Substitutions in an antibody Fv against a Synechococcus GRAM domain-containing protein

The starting design is an antibody Fv that sits with both chains on a largely hydrophobic patch of a GRAM domain-containing protein from an unclassified Synechococcus. Nothing here was measured: all structures and effects on binding are computed predictions.

Target sequence: MQTKLEAGEAILRKSPANHQRGIEAVGGRLYLTQQRLIFEAHAFNVQTGATVVPLPSITALRKDWTLLFGAIPVFPNCLVVSSQAGEDNRFTLFRRTPWIEEIQKLKGMT

Starting design: VH: QVQLVQSGAEVKKPGSSVKVSCKAFGGSISNYLVSWVRQAPGQGLEWMGRIIPIYDHANYAQKFQGRVTLIADKSTNTAYMELSSLRSEDTAVYYCAGLDIMNMKEPNEIWGQGTMVTVSS VL: DIQMTQSPSSLSASVGDRVTITCRASQGIKYALAWYQQKPEKAPKSLIYAAYKLRSGVPSRFSGSGSGTDFTLTISSLQPEDFATYYCQQYLGNRSTFGGGTKVEIK

Backbone model:
Amino acid sequence: MQTKLEAGEAILRKSPANHQRGIEAVGGRLYLTQQRLIFEAHAFNVQTGATVVPLPSITALRKDWTLLFGAIPVFPNCLVVSSQAGEDNRFTLFRRTPWIEEIQKLKGMT
Amino acid sequence: QVQLVQSGAEVKKPGSSVKVSCKAFGGSISNYLVSWVRQAPGQGLEWMGRIIPIYDHANYAQKFQGRVTLIADKSTNTAYMELSSLRSEDTAVYYCAGLDIMNMKEPNEIWGQGTMVTVSS
Amino acid sequence: DIQMTQSPSSLSASVGDRVTITCRASQGIKYALAWYQQKPEKAPKSLIYAAYKLRSGVPSRFSGSGSGTDFTLTISSLQPEDFATYYCQQYLGNRSTFGGGTKVEIK
């Protein structure tokens, strides 16, 4: 993991994932911490920056289909993360339910 | 490597139904998104619908909703298109086409040879 | 369903000519557009997907452009084997639509 965590921040869950970018899916890893979702593309795909979604900014989580060419629904294994910035993030995961449940649990903790 | 082989030509009466088969050879039909496209004599291509056999999930063009049924039989490695309440304007060559959804980078696309369906009284 | 308006419906051209074919979608389809070539009594052949990406084995004289609603197929220097009918196809989401086709004939 290349993203630097804050003091007291720990990785609670991680998985191989694809992030939908335009026409193609970008392979990498999705991480969950107490504060945020972090997607890091494989080093050969992206040299800088991660996609970061702060948990407080998340407005909805839903299951959806992974899109071939960004357009054709082909596999029912996509997690869609909606946030206050209005931009949806689409991640292909082996199992979506554990991620949804843990994010909801973390958001419910005040 | 994978080939789609369709059933033979059919002559049908108005009001009847037709069921065209599309069998995969050299690979599994479950690896494909299977589309059905028809072409009346001298006319253009018309998309009818598609099915994802692994999930038994089909979508239809609005024009054909209620008359067309797409079926996948994984045990026989065969997709089917059934069109009911046939009319003379349904006279066409019917194609199946497969898009390999297991290779998301550049999915291979393969076409069946076509099946002529003639609807006449 | 999204309508695809393809023009012209036919054209006559000579070997070596630059040929341009257009498709217009009734609503935005992003880059979800394919181009097909069909010769008489043959199944269609995929040339281009995602508006601009050439399929493997397709000659570089073929190119695609556009996004949203307006799309173009260009053949930079027409060859004898390119006399055929060409179709666009939108594939955004659950349903697809073909354009009406463009027949490219020898002048």

Residues are numbered sequentially along each chain, not by an antibody scheme. Heavy-chain I52, Y55 and H57 of CDR-H2 cover target W65, V74, F75 and P76, while L99, I101, M102, M104 and P107 of CDR-H3 gather around target L68, F69, V74 and F75. Light-chain Y49 meets target F69, and light-chain A50, Y52 and K53 lie by target I23 and E24. Light-chain Y91, L92 and G93 of CDR-L3 engage target F69, A71 and I72. Each candidate is made from the parent sequence, the best design up to that point.

1. What does heavy-chain I to L at position 52 do? Predicted binding is essentially unchanged, and the parent sequence stays. In CDR-H2, isoleucine rests on target V74, and leucine reaches W65 as well. Elsewhere, light-chain K53 gains contact with target I23. The two similarly sized hydrophobic side chains appear to serve about equally well.

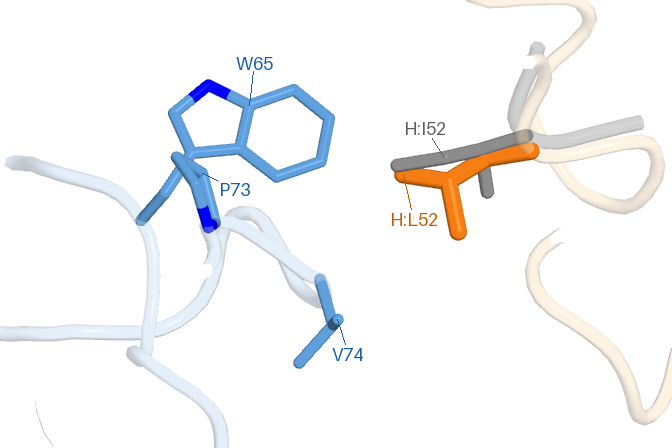
Heavy-chain I to L at position 52, with the old side chain in gray, the new one in orange and target W65, P73 and V74 in blue. Dashes in these pictures mark polar contacts in a single prediction; the text follows the consensus of the predictions, so the two can differ.

2. How does light-chain G to R at position 93 fare? Predicted affinity rises, and this candidate becomes the parent sequence. Glycine in CDR-L3 offers only a backbone hydrogen bond to target A71. Arginine keeps it, forms a salt bridge with target D64 and lies against L67, which probably outweighs sitting near the positive charge of target R90. At target I23, light-chain K53 gains contact as Y52 loses it.

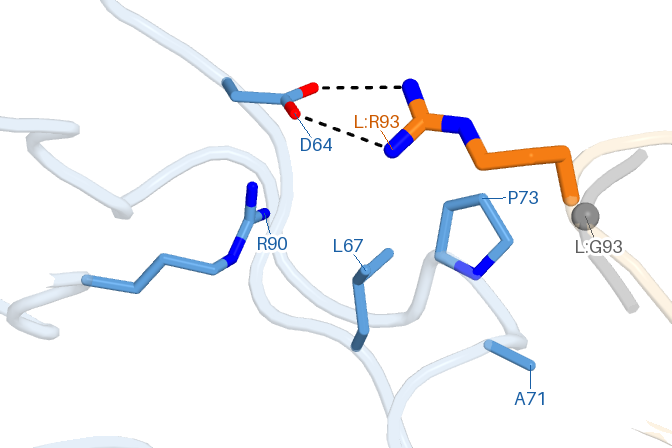
Light-chain G to R at position 93, with target D64, L67, A71, P73 and R90.

3. What follows from heavy-chain Y to H at position 55? Computed binding goes down, so tyrosine stays. This CDR-H2 tyrosine spans target W65, F75 and P76, whereas histidine reaches only W65 and P76. The smaller, more polar ring seems to cover this hydrophobic surface less well.

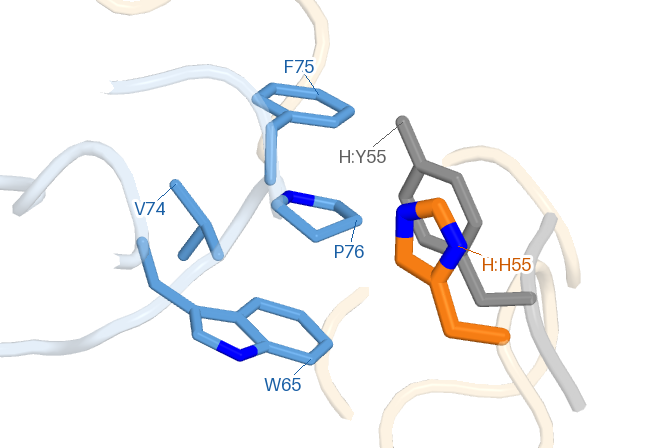
Heavy-chain Y to H at position 55, with target W65, V74, F75 and P76.

4. What is the effect of heavy-chain E to S at position 106? The candidate scores level with the parent sequence and is not kept. Neither residue makes a lasting contact with the target from this CDR-H3 position, which may be why removing the negative charge matters little.

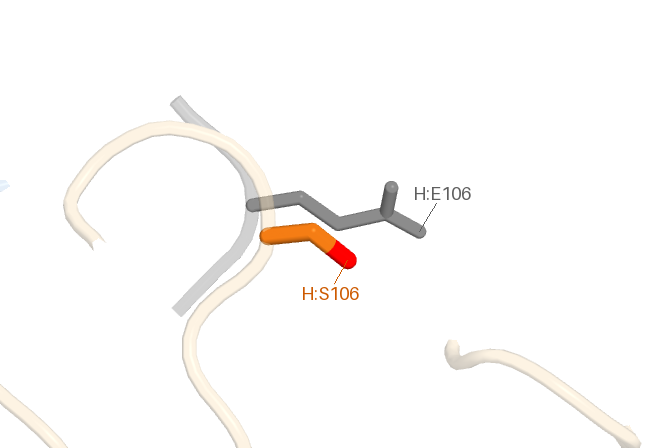
Heavy-chain E to S at position 106, with no target residue near enough to draw.

5. What happens with heavy-chain M to P at position 104? Predicted affinity holds steady, and the parent sequence is retained. Methionine in CDR-H3 lies against target L68 and V74, while proline has no consistent contact. The methionine's packing therefore looks dispensable, or else proline's restraint on the loop makes up for it.

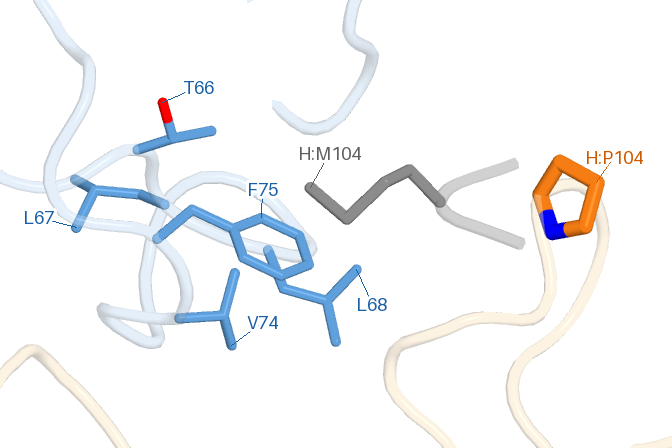
Heavy-chain M to P at position 104, with target T66, L67, L68, V74 and F75.

6. How does the design respond to light-chain N to G at position 94? Predicted binding is greatly reduced, and the substitution is dropped. The CDR-L3 asparagine only grazes target P73, yet with glycine the prediction finds no reliable bound arrangement. So light a contact does not explain the loss. Glycine may loosen the loop that presents neighboring light-chain R93.

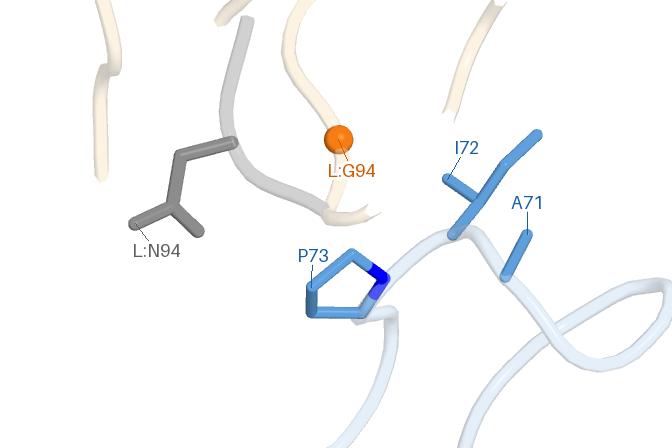
Light-chain N to G at position 94, with target A71, I72 and P73.

7. What comes of combining heavy-chain I to L at position 52, light-chain Y to F at position 49 and light-chain K to R at position 53? Computed binding stays about the same, and none is carried forward. Heavy-chain L52 contacts target W65 and V74, as isoleucine now does, and light-chain F49 stays on target F69 without the hydroxyl. In CDR-L2, arginine loses lysine's salt bridge to target E24 and only brushes I23. That bridge may be unimportant, though opposing effects could cancel.

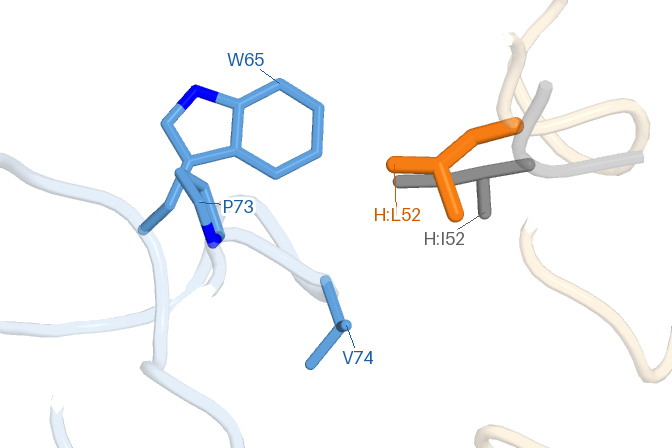
Heavy-chain I to L at position 52, with target W65, P73 and V74.

8. Where does heavy-chain L to M at position 99 leave the design? It scores about even with the parent sequence, which stays. This CDR-H3 side chain shifts from target L68 to F69, and heavy-chain M104 picks up target F75. Trading one hydrophobic neighbor for another appears to be an even exchange.

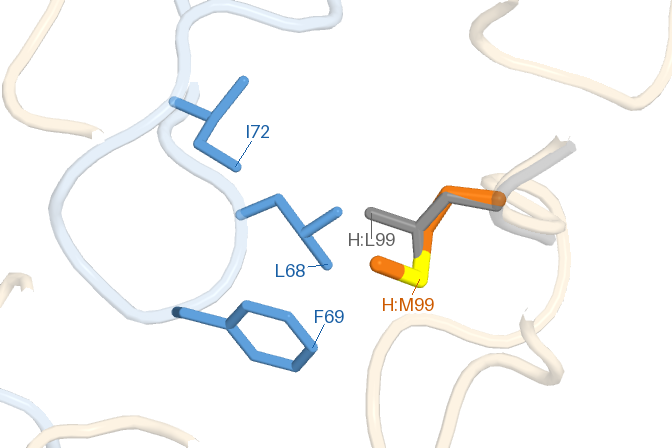
Heavy-chain L to M at position 99, with target L68, F69 and I72.

9. What does light-chain Y to L at position 49 do? Predicted binding is unchanged, and tyrosine remains. Both side chains reach target F69 from this framework position, suggesting that a hydrophobic contact suffices without an aromatic ring.

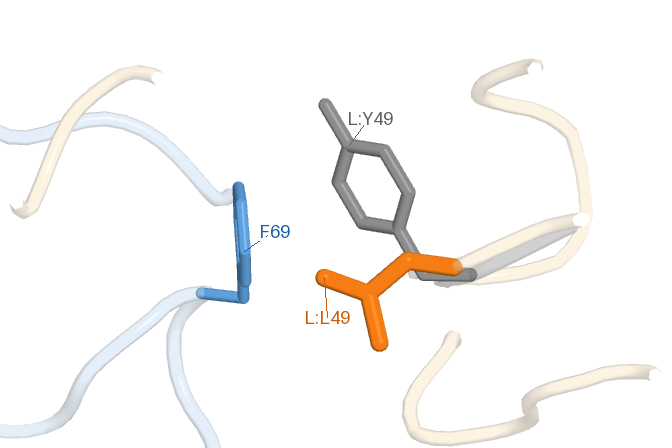
Light-chain Y to L at position 49, with target F69.

10. How does heavy-chain R to G at position 50 compare with the parent sequence? It scores far below and is set aside. The CDR-H2 arginine only skims target I72 and P73, but without it no dependable placement is predicted. The direct contacts do not account for this. Removing so large a side chain may leave nearby binding loops unsupported.

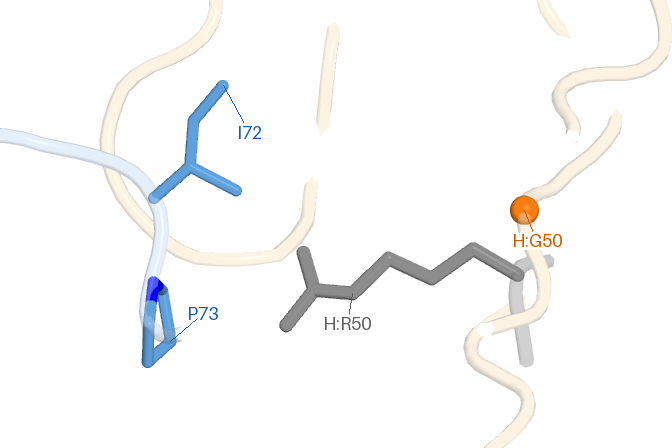
Heavy-chain R to G at position 50, with target I72 and P73.

11. What follows from light-chain R to Q at position 93? The candidate is predicted to bind more weakly, so arginine stays. Glutamine preserves the backbone hydrogen bond to target A71 but loses the D64 salt bridge and the L67 contact. Relief from the like charge of target R90 apparently does not repay those losses.

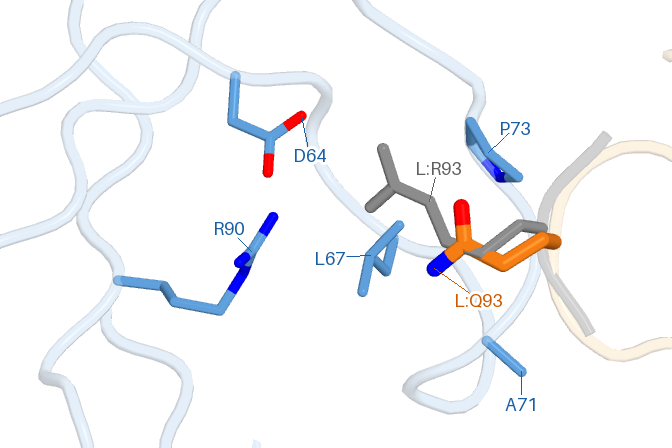
Light-chain R to Q at position 93, with target D64, L67, A71, P73 and R90.

12. What is the result of heavy-chain Y to I at position 55? Predicted affinity falls, and the parent sequence stands. Isoleucine holds on to target W65 but gives up F75 and P76. Together with the histidine result, this suggests that the site needs tyrosine's broad reach, which neither a smaller ring nor a branched hydrophobic group supplies.

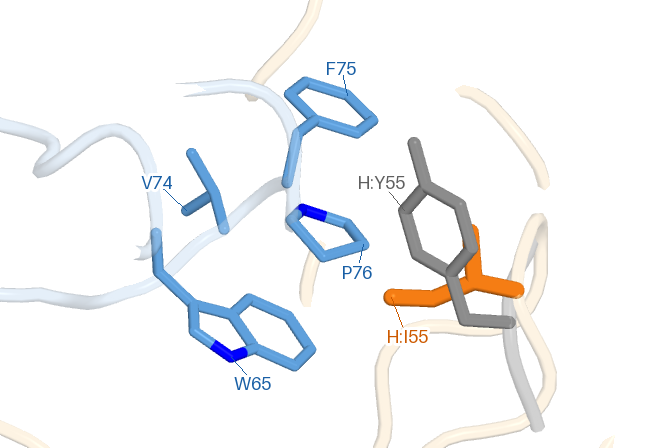
Heavy-chain Y to I at position 55, with target W65, V74, F75 and P76.

13. What happens when heavy-chain I to L at position 101 joins light-chain Y to N at position 49 and light-chain R to H at position 93? Computed binding goes down sharply, and all are discarded. Heavy-chain L101 still meets target V74 and F75, and light-chain N49, though small and polar, still meets target F69. Light-chain H93 keeps the backbone bond to target A71 but loses D64 and L67, while heavy-chain Y55 comes off target W65. Losing arginine plausibly contributes, as in candidate 11, but the drop cannot be assigned to one substitution.

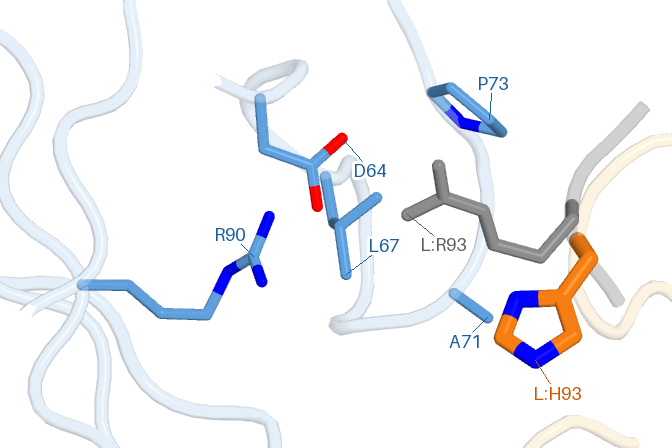
Light-chain R to H at position 93, with target D64, L67, A71, P73 and R90.

14. How does light-chain R to Q at position 55 fare? Predicted binding is improved, making this the parent sequence. The CDR-L2 arginine has only a glancing contact with target F69, and glutamine has no persistent contact. Heavy-chain L99 and P107 also lose target L68, and heavy-chain M104 loses target V74, so the contacts do not explain the gain. Removing a charge beside a hydrophobic patch is one possible benefit.

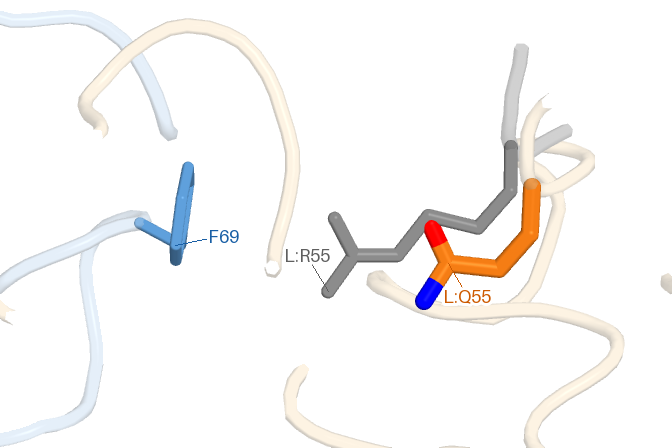
Light-chain R to Q at position 55, with target F69.

15. What do heavy-chain I to L at position 52, M to F at position 102 and M to P at position 104 do together? The candidate is predicted to bind more tightly, and all three enter the parent sequence. Heavy-chain L52 keeps target W65 and V74. In CDR-H3, F102 settles against target F75, which methionine only grazes, while P104 trades packing against target L68 for faint contact with L68 and F69. Aromatic packing and a stiffer loop might both help, but this comparison cannot separate the substitutions.

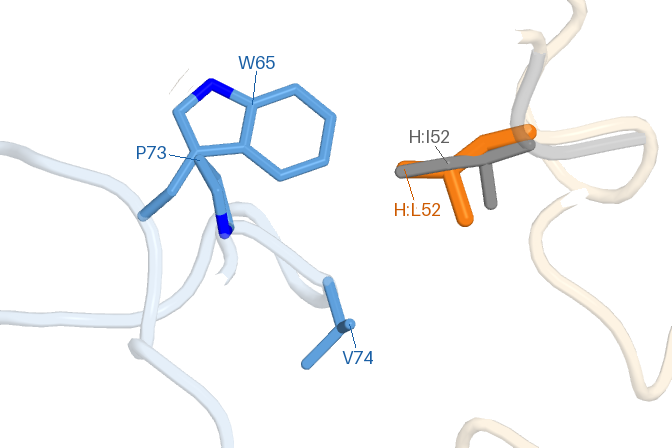
Heavy-chain I to L at position 52, with target W65, P73 and V74.

16. What is the effect of heavy-chain L to M at position 52? Predicted affinity falls, so leucine stays. Methionine also contacts target W65 and V74, but heavy-chain H57 loses target W65, while light-chain K53 regains its salt bridge to target E24. The longer, unbranched side chain may disturb the fit of CDR-H2 around the tryptophan.

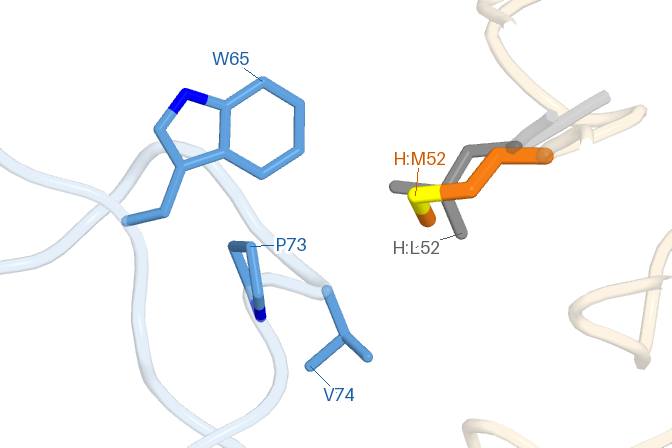
Heavy-chain L to M at position 52, with target W65, P73 and V74.

17. What comes of heavy-chain F to M at position 102? Computed binding is about the same, and the parent sequence keeps phenylalanine. Restoring methionine reduces the packing against target F75 to a light touch at no clear cost. Phenylalanine alone is thus unlikely to explain the gain in candidate 15. Since the other two substitutions are each neutral in earlier backgrounds, that gain may depend on a combination.

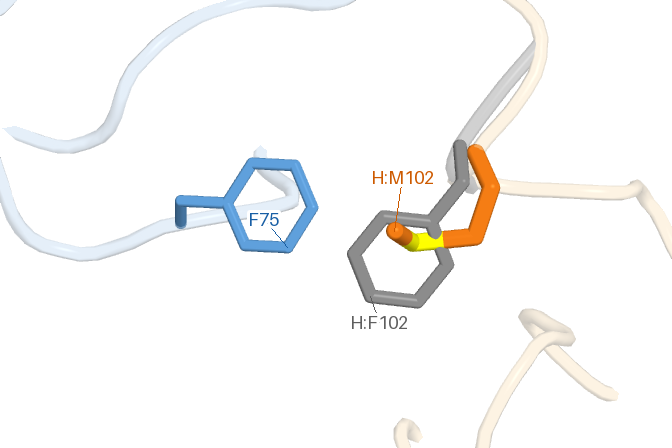
Heavy-chain F to M at position 102, with target F75.

The best design overall is candidate 15, which scores far above the starting design and has a confidently predicted interface. It carries heavy-chain L52, F102 and P104 with light-chain Q55 and R93.

Final design: VH: QVQLVQSGAEVKKPGSSVKVSCKAFGGSISNYLVSWVRQAPGQGLEWMGRILPIYDHANYAQKFQGRVTLIADKSTNTAYMELSSLRSEDTAVYYCAGLDIFNPKEPNEIWGQGTMVTVSS VL: DIQMTQSPSSLSASVGDRVTITCRASQGIKYALAWYQQKPEKAPKSLIYAAYKLQSGVPSRFSGSGSGTDFTLTISSLQPEDFATYYCQQYLRNRSTFGGGTKVEIK

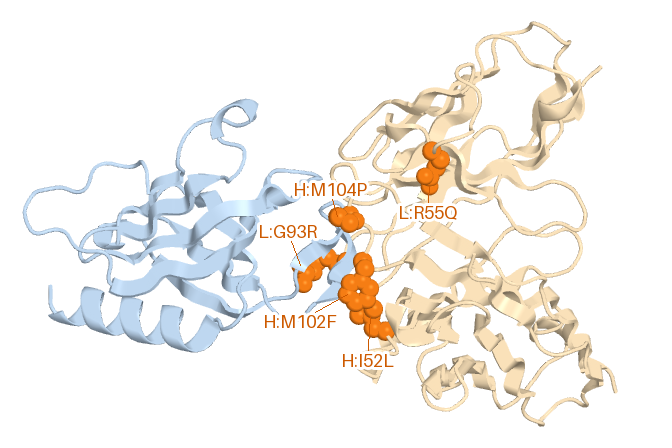
The whole final complex, with the target in pale blue, the binder in pale orange and side chains that differ from the start as orange spheres.

Against this target, the predictions favor hydrophobic cover of W65, V74, F75 and P76 by the heavy chain. That means a branched leucine or isoleucine at position 52, the large ring of Y55, H57 beside the target tryptophan, and nonpolar side chains at 101 and 102. Heavy-chain P107 covers target F69, light-chain Y91 and L92 cover target A71 and I72, and light-chain A50 and K53 meet target I23. At light-chain 93 they favor arginine, which adds a salt bridge with target D64 to the backbone bond with A71, and at light-chain 55 they favor neutral glutamine over arginine.

The predictions tolerate serine at heavy-chain 106, methionine at heavy-chain 99 and leucine at light-chain 49. They argue against histidine or isoleucine at heavy-chain 55, methionine at heavy-chain 52 and giving up light-chain R93. Among single substitutions, they most strongly disfavor glycine in place of heavy-chain R50 or light-chain N94, even though both residues make little direct contact with the target.